Side-chain replacements in a minibinder against mouse bone marrow proteoglycan

The target is the C-type lectin domain of mouse bone marrow proteoglycan: SVCRRCYRGTLASIHSFSVNFGIQSAVRGINQGQVWIGGRIKGWGRCKRFRWVDGSSWNFAYWAAGQPCPGGGRCVTLCTQGGHWRLSHCVKRRPFICSY

The starting binder is: MSLNSAPFEIIILEDKNGKPIAAQFINKNGNPWGVFAMSPDFELQELSEFFKKLSKEERLEIAKQKEKRFRYSQLFKFN

Predicted structure:
Amino acid sequence: SVCRRCYRGTLASIHSFSVNFGIQSAVRGINQGQVWIGGRIKGWGRCKRFRWVDGSSWNFAYWAAGQPCPGGGRCVTLCTQGGHWRLSHCVKRRPFICSY
Amino acid sequence: MSLNSAPFEIIILEDKNGKPIAAQFINKNGNPWGVFAMSPDFELQELSEFFKKLSKEERLEIAKQKEKRFRYSQLFKFN
């Protein structure tokens, strides 16, 4: 499981560059790596879709070069160094961002 | 809008040894937006309840503090 204790919240959804940049800028000085956000792949094959676990619209993405990579997992990380997103296997234990 | 503008103030929470363990994001209007948990095992319940009890003015005042850092035990001084 990827979101562990977002108590009355969920893993964050991100809908604009300014929010993505704000998160990345705020945490880059204290974490260097991949952190979970609420993006998920749902479905299979040609019916694959990205969704936010909070149910909000998938209307923005900030993928790293070469992402989303087939076979890279079904959960989405934000890389704190550059702010870009990557797929990662959902079982990995990582820092995470919750939003209310 | 400025692409370099950060939309948040943050409060960094530290353990008893001074190591960062979480960051509370606060919108410019004083409302909590979210929390970054630096450990996958961090439990956010007490933090969430603490910040929800504060007024907008109190959250903004905390976010304006020069250090913007709190030890985990210091959270209870605002109750």
């Amino acid at each position: 499981s990827v979101c562990r204790r977002c108590y009355r919240g969920t893993l964050a959804s991100i809908h604009s560059f300014s929010v993505n940049f704000g998160i990345q800028s705020a945490v880059r000085g204290i974490n260097q790596g991949q952190v979970w956000i609420g993006g998920r792949i749902k479905g299979w094959g040609r019916c694959k879709r990205f969704r936010w676990v909070d149910g909000s619209s998938w209307n923005f993405a900030y993928w790293a070069a070469g992402q989303p990579c087939p076979g890279g997992g079904r959960c989405v990380t934000l890389c704190t160094q550059g702010g870009h997103w990557r797929l990662s296997h959902c079982v990995k234990r990582r820092p995470f961002i919750c939003s209310y | 809008m400025s692409l370099n503008s950060a939309p948040f103030e943050i409060i960094i929470l530290e353990d008893k040894n001074g190591k960062p363990i979480a960051a509370q994001f606060i919108n410019k209007n004083g409302n909590p937006w979210g929390v970054f948990a630096m450990s996958p095992d961090f439990e956010l319940q007490e933090l969430s309840e603490f910040f929800k009890k504060l007024s907008k003015e109190e959250r903004l005042e905390i976010a304006k503090q020069k250090e913007k850092r709190f030890r985990y035990s210091q959270l209870f001084k605002f109750n």

All structures here are computed, and every effect on binding is a prediction drawn from them, not a measurement.

Round 1. The binder changes V to Y at position 35, in its third strand, and the predicted strength of binding grows. Valine pairs its backbone with target C98 and rests against target Y100. Tyrosine keeps both contacts, adds side-chain contact with C98 and hydrogen-bonds to the backbone of target Y7. Its longer reach and hydroxyl probably explain the gain. This variant becomes the running best.

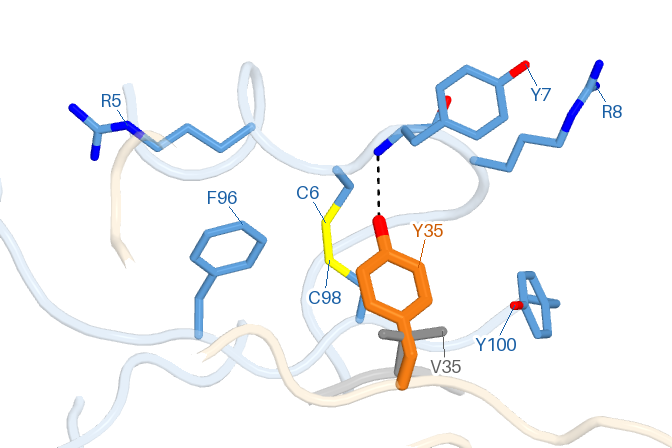
V to Y at position 35 near target Y7, C98 and Y100, with the old side chain gray, the new one orange and target residues blue. In every panel, a dashed line is a polar contact in that particular model; the text follows the consensus of the predictions, so the two can differ.

Round 2. With F to Y at position 8 and Q to W at position 45, the modelled grip on the target loosens. Binder F8, in a loop, lies against target G22 and I23, while binder Q45, in the first helix, meets target Y7. Neither new residue holds a steady contact, so either could be responsible. Both are dropped.

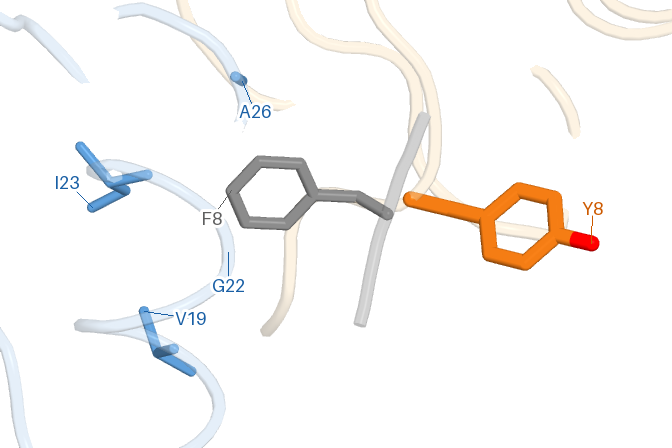
F to Y at position 8, beside target V19, G22, I23 and A26.

Round 3. The variant with W to I at position 33 and S to M at position 48 is expected to bind more avidly than the running best. In the third strand, isoleucine gives up tryptophan's contacts with target I23 and S99 but keeps the backbone pairing with Y100, and binder L3 now reaches S99. In the first helix, methionine touches target Y7 as serine does, perhaps offering the ring more nonpolar surface. Both are carried forward, and neither can be credited alone.

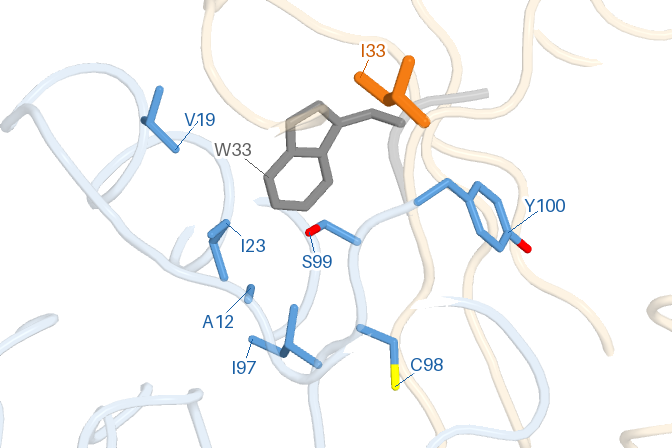
W to I at position 33, with target I23, I97, S99 and Y100.

Round 4. For L to Q at position 3 and A to L at position 22, the prediction flags a possible loss of affinity. Binder loop residue L3 leans on target S99, whereas glutamine only grazes target V19. In the second strand, alanine brushes target I30, and the larger leucine finds no stable partner. Losing the L3 contact may matter, although binder M1 picks up new ones. The running best stands.

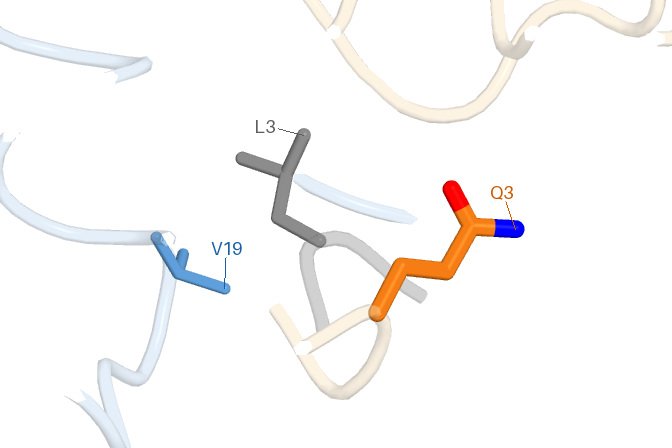
L to Q at position 3 near target V19, with the old binder laid onto the new pose.

Round 5. Set against the running best, the variant with F to I at position 36 and A to L at position 37 is a weaker predicted binder. Both sit in the third strand. Binder F36 nestles among target V27, I30, N31, V35, P95 and I97. Isoleucine misses I30 and N31, suggesting that it underfills this largely hydrophobic pocket. Leucine keeps alanine's backbone pairing and contact with target F96. Neither replacement is kept.

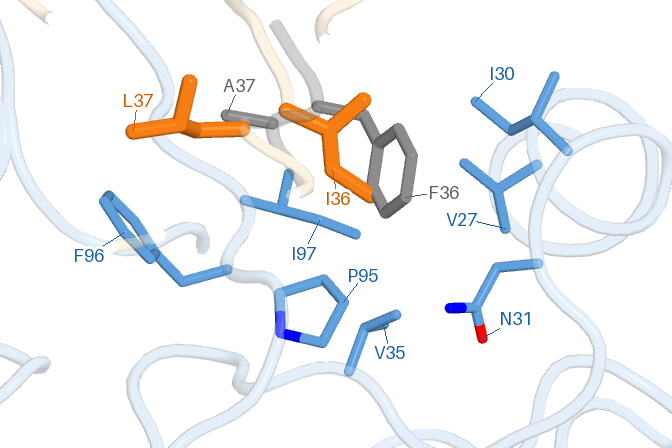
F to I at position 36 and A to L at position 37, among target V27, I30, F96 and I97.

Round 6. Once F to H at position 25 and F to D at position 36 are introduced, the computed interaction weakens sharply. In the running best, both phenylalanines touch target V27, with binder F25 reaching from the second strand. The variant cannot be placed reliably, so its contacts are unknown. Burying a negative charge in the hydrophobic pocket is a plausible cost, and the more polar histidine may add to it. The pair is discarded.

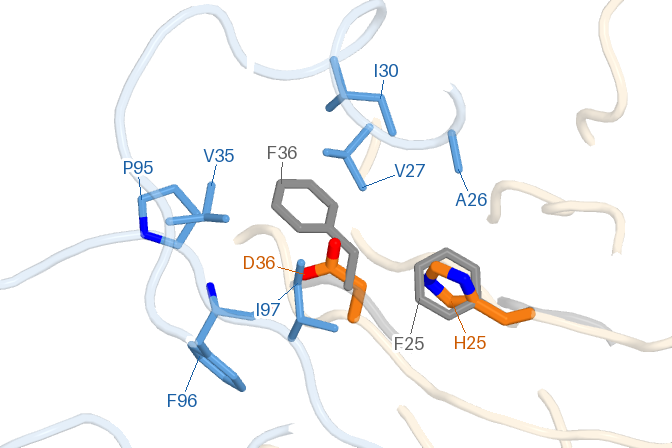
F to D at position 36 and F to H at position 25, laid onto the earlier pose near target V27, I30 and I97.

Round 7. With A to I at position 22 and F to K at position 36, the binder is expected to bind far less avidly than the running best. Again no trustworthy bound arrangement emerges. Binder A22 only skims target I30, while binder F36 fills the pocket, so the charged lysine is the likelier cause, though it is not tested alone. Neither replacement goes forward.

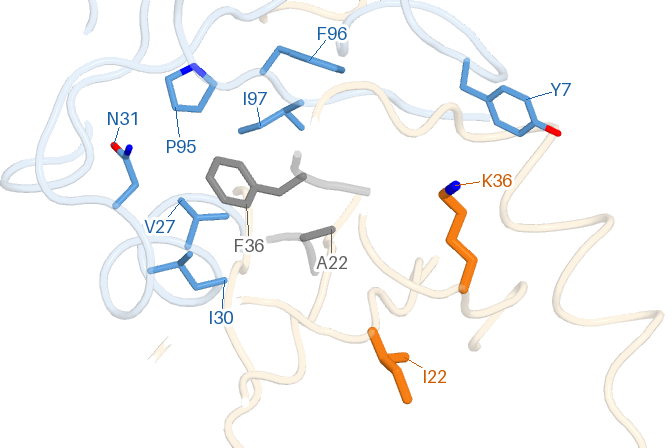
F to K at position 36 and A to I at position 22, laid onto the earlier pose near target V27, I30 and P95.

Round 8. With F to Y at position 8 and A to L at position 37, the predicted grip loosens greatly. Tyrosine again loses contact with target G22 and I23, perhaps because its hydroxyl suits that nonpolar helix surface poorly. Leucine still pairs with target F96, so the contacts do not reveal what it costs, if anything. The running best is unchanged.

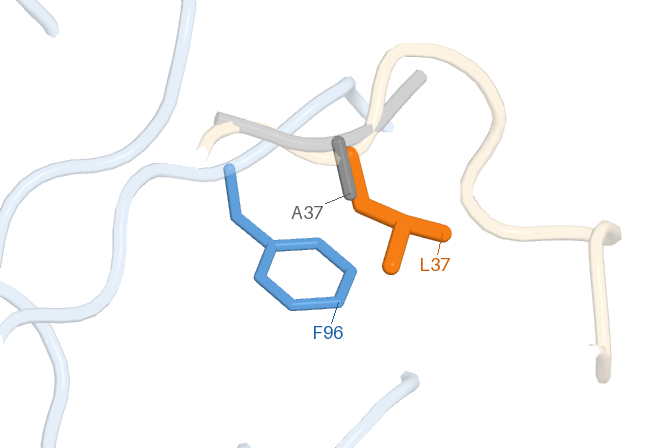
A to L at position 37, next to target F96.

Round 9. The variant with N to Y at position 4 and Q to N at position 24 is predicted to bind much less avidly. Binder loop residue N4 grazes target V19, and tyrosine makes no lasting contact. In the second strand, binder Q24 brushes target Y100, whereas asparagine hydrogen-bonds to target S25 and the backbone of G22. These bonds belong to a different binding pose, so they do not simply add to the old interface. Both replacements are dropped.

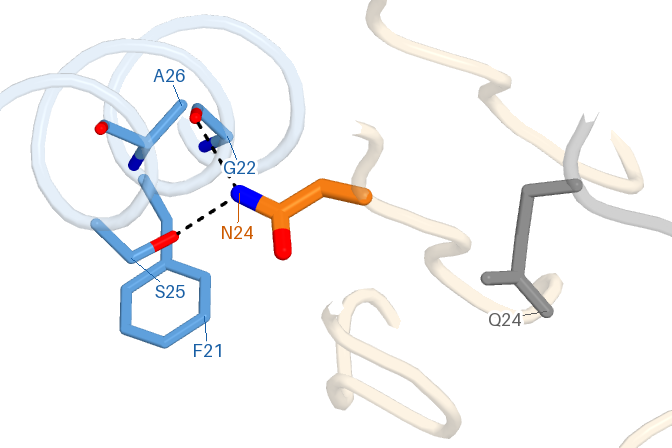
Q to N at position 24 near target G22 and S25, with the old binder laid onto the new pose.

Round 10. For F to P at position 42 and Q to E at position 45, the prediction flags a possible gain of affinity. Both lie in the first helix. Position 42 has no steady target contact before or after, and glutamate rests on target Y7 as glutamine does. Nearby, binder E49 gains a salt bridge with target R8. Extra negative charge may suit that arginine's surroundings, or proline may settle the start of the helix. Both join the running best.

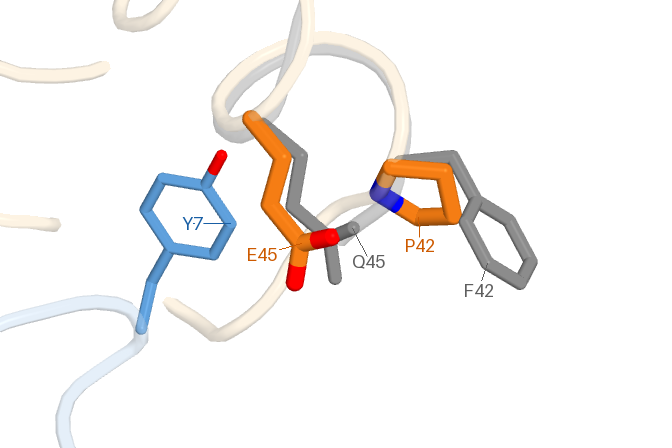
Q to E at position 45 and F to P at position 42, with target Y7.

Round 11. Compared with the running best, the variant with M to P at position 38 and E to K at position 49 is a far weaker predicted binder. Binder loop residue M38 presses on target P95, which proline only skims. Binder E49 hydrogen-bonds to target Y7 and forms the salt bridge with R8. Lysine loses both interactions, and its positive charge may be repelled by the arginine. The pair is set aside.

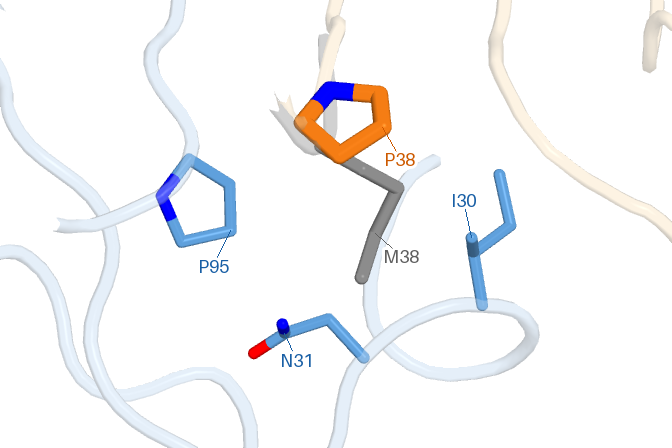
M to P at position 38, near target I30, N31 and P95.

Round 12. Once G to K at position 34 is introduced, the modelled interaction weakens greatly. This third-strand glycine lightly touches target C98, S99 and Y100. Lysine lies against S99, but the binder adopts a different pose. A long, charged side chain probably does not fit where the strands meet in the original arrangement. Glycine stays.

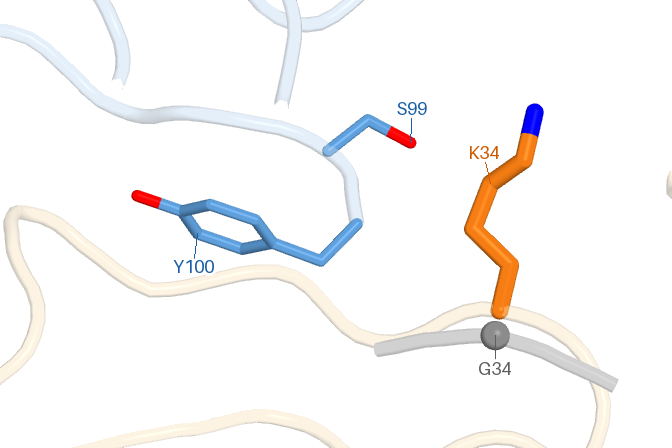
G to K at position 34 near target S99 and Y100, with the old binder laid onto the new pose.

Round 13. With Y to I at position 35 and M to P at position 38, the predicted strength of binding shrinks. Isoleucine touches target Y7, C98 and Y100 and preserves the strand pairing, but it has no hydroxyl to bond with the Y7 backbone. Proline here keeps methionine's contact with target P95. The missing hydrogen bond is a reasonable explanation, although proline may also constrain the loop. Neither is kept.

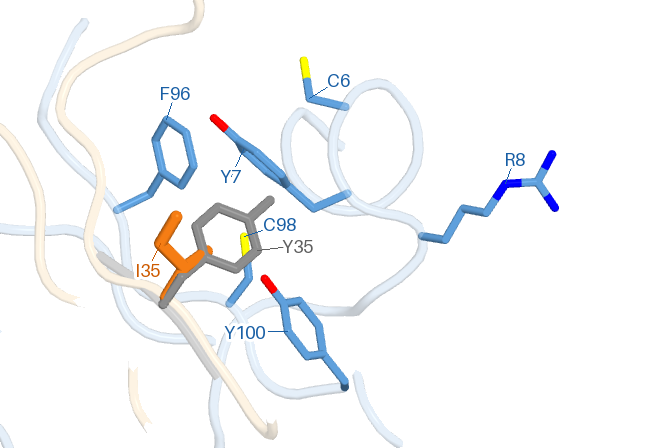
Y to I at position 35, among target Y7, F96, C98 and Y100.

Round 14. With F to I at position 36 and E to D at position 49, the computed grip loosens. Aspartate preserves glutamate's interactions with target Y7 and R8, while isoleucine again falls short of target I30 and N31. That points toward incomplete filling of the pocket, without ruling out a cost from the shorter acid. The running best stands.

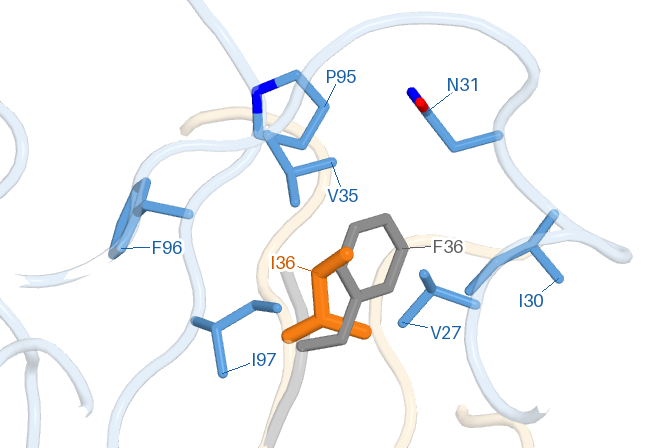
F to I at position 36, among target V27, I30, N31, V35, P95 and I97.

Round 15. The variant with I to A at position 10 and A to G at position 22 is expected to bind more avidly than the running best. In the first strand, alanine still meets target A26, and in the second, glycine still grazes target I30. Elsewhere, binder N4 gains hydrogen bonds to the backbone of target S13 and H15, while some contacts lapse, including binder M48 with target Y7. Smaller residues may let the binder settle differently, but their own contacts do not explain the gain. Both are carried forward.

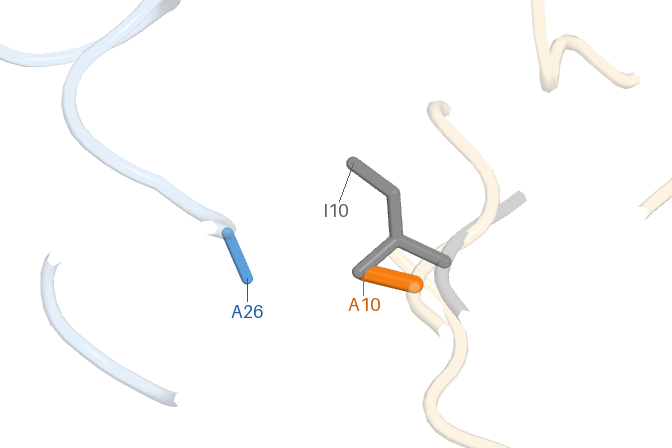
I to A at position 10, beside target A26.

Round 16. For Y to V at position 35 and M to P at position 38, the prediction flags a possible loss of affinity. Valine keeps the strand pairing but loses the hydrogen bond to target Y7 and the contact with F96. Proline trades methionine's hold on target N31 and P95 for glancing contacts. The result agrees with round 1, though proline may contribute. Both are dropped.

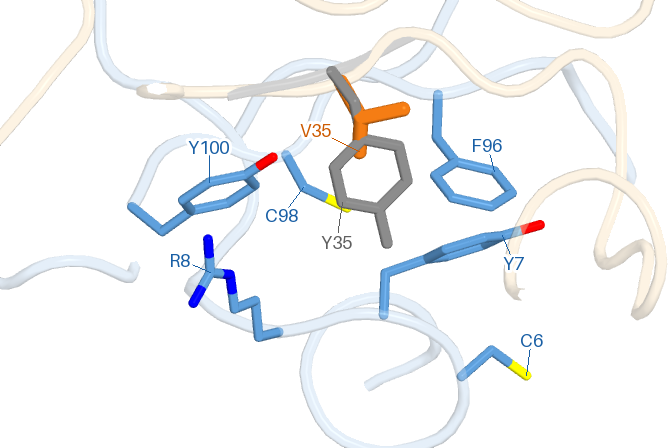
Y to V at position 35, among target Y7, F96, C98 and Y100.

Round 17. Set against the running best, the variant with N to Q at position 4 and G to A at position 34 is predicted to be a roughly equivalent binder. Glutamine, also an amide, retains the hydrogen bonds to the backbone of target S13 and H15. Alanine rests on target S99 and seems small enough to fit. With no clear advantage, neither is adopted.

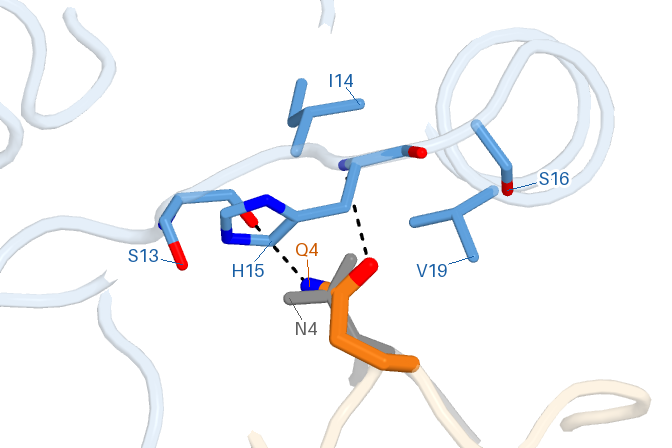
N to Q at position 4, near target S13, I14 and H15.

Round 18. Once S to V at position 2 and A to K at position 37 are introduced, the predicted interaction weakens sharply. Binder loop position 2 only brushes target S99 and Y100 either way. Lysine keeps alanine's pairing with target F96, but binder Y35 and P40 lose contact with that ring. Lysine may crowd them away, though its effect is not isolated. The running best is retained.

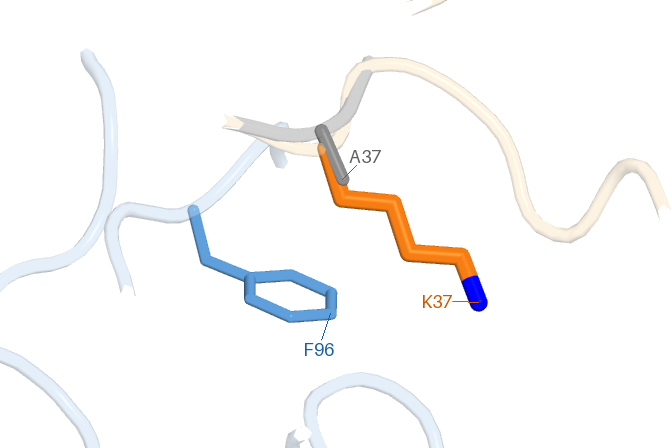
A to K at position 37, next to target F96.

The best design overall combines the replacements of rounds 1, 3, 10 and 15, and is predicted to bind far better than the start: MSLNSAPFEAIILEDKNGKPIGAQFINKNGNPIGYFAMSPDPELEELMEFFKKLSKEERLEIAKQKEKRFRYSQLFKFN

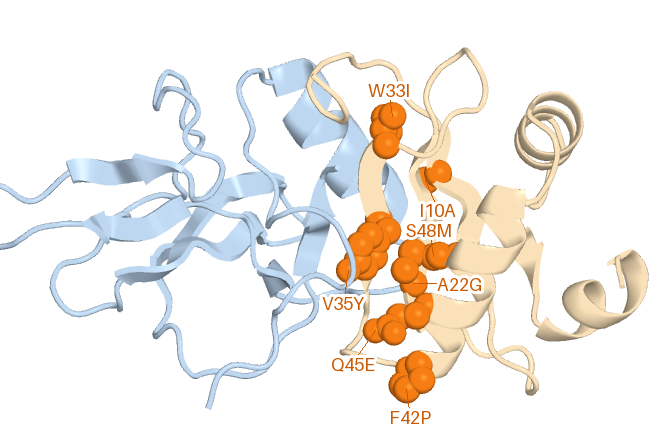
The final complex, with the target pale blue, the binder pale orange and side chains that differ from the start as orange spheres.

The predictions favor a binder whose third strand pairs, through the backbone at positions 33, 35 and 37, with target Y100, C98 and F96. Along it, they favor tyrosine at 35 to reach the backbone of target Y7, phenylalanine at 36 to fill the hydrophobic pocket, and small residues at 34 and 37. Position 33 does not need a large ring.

Around that strand, the better-scoring designs have an amide at 4 for the backbone of target S13 and H15, leucine at 3 against target S99, phenylalanine at 8 against the target helix, methionine at 38 by target P95, and an acid at 49 facing target Y7 and R8. Binder I33 with M48, P42 with E45, and A10 with G22 are supported only as pairs.

The predictions disfavor lysine at 34. On the less direct evidence of paired replacements, they also argue against a charged or smaller side chain at 36, bulk at 37, tyrosine at 8, proline at 38 and a positive charge at 49.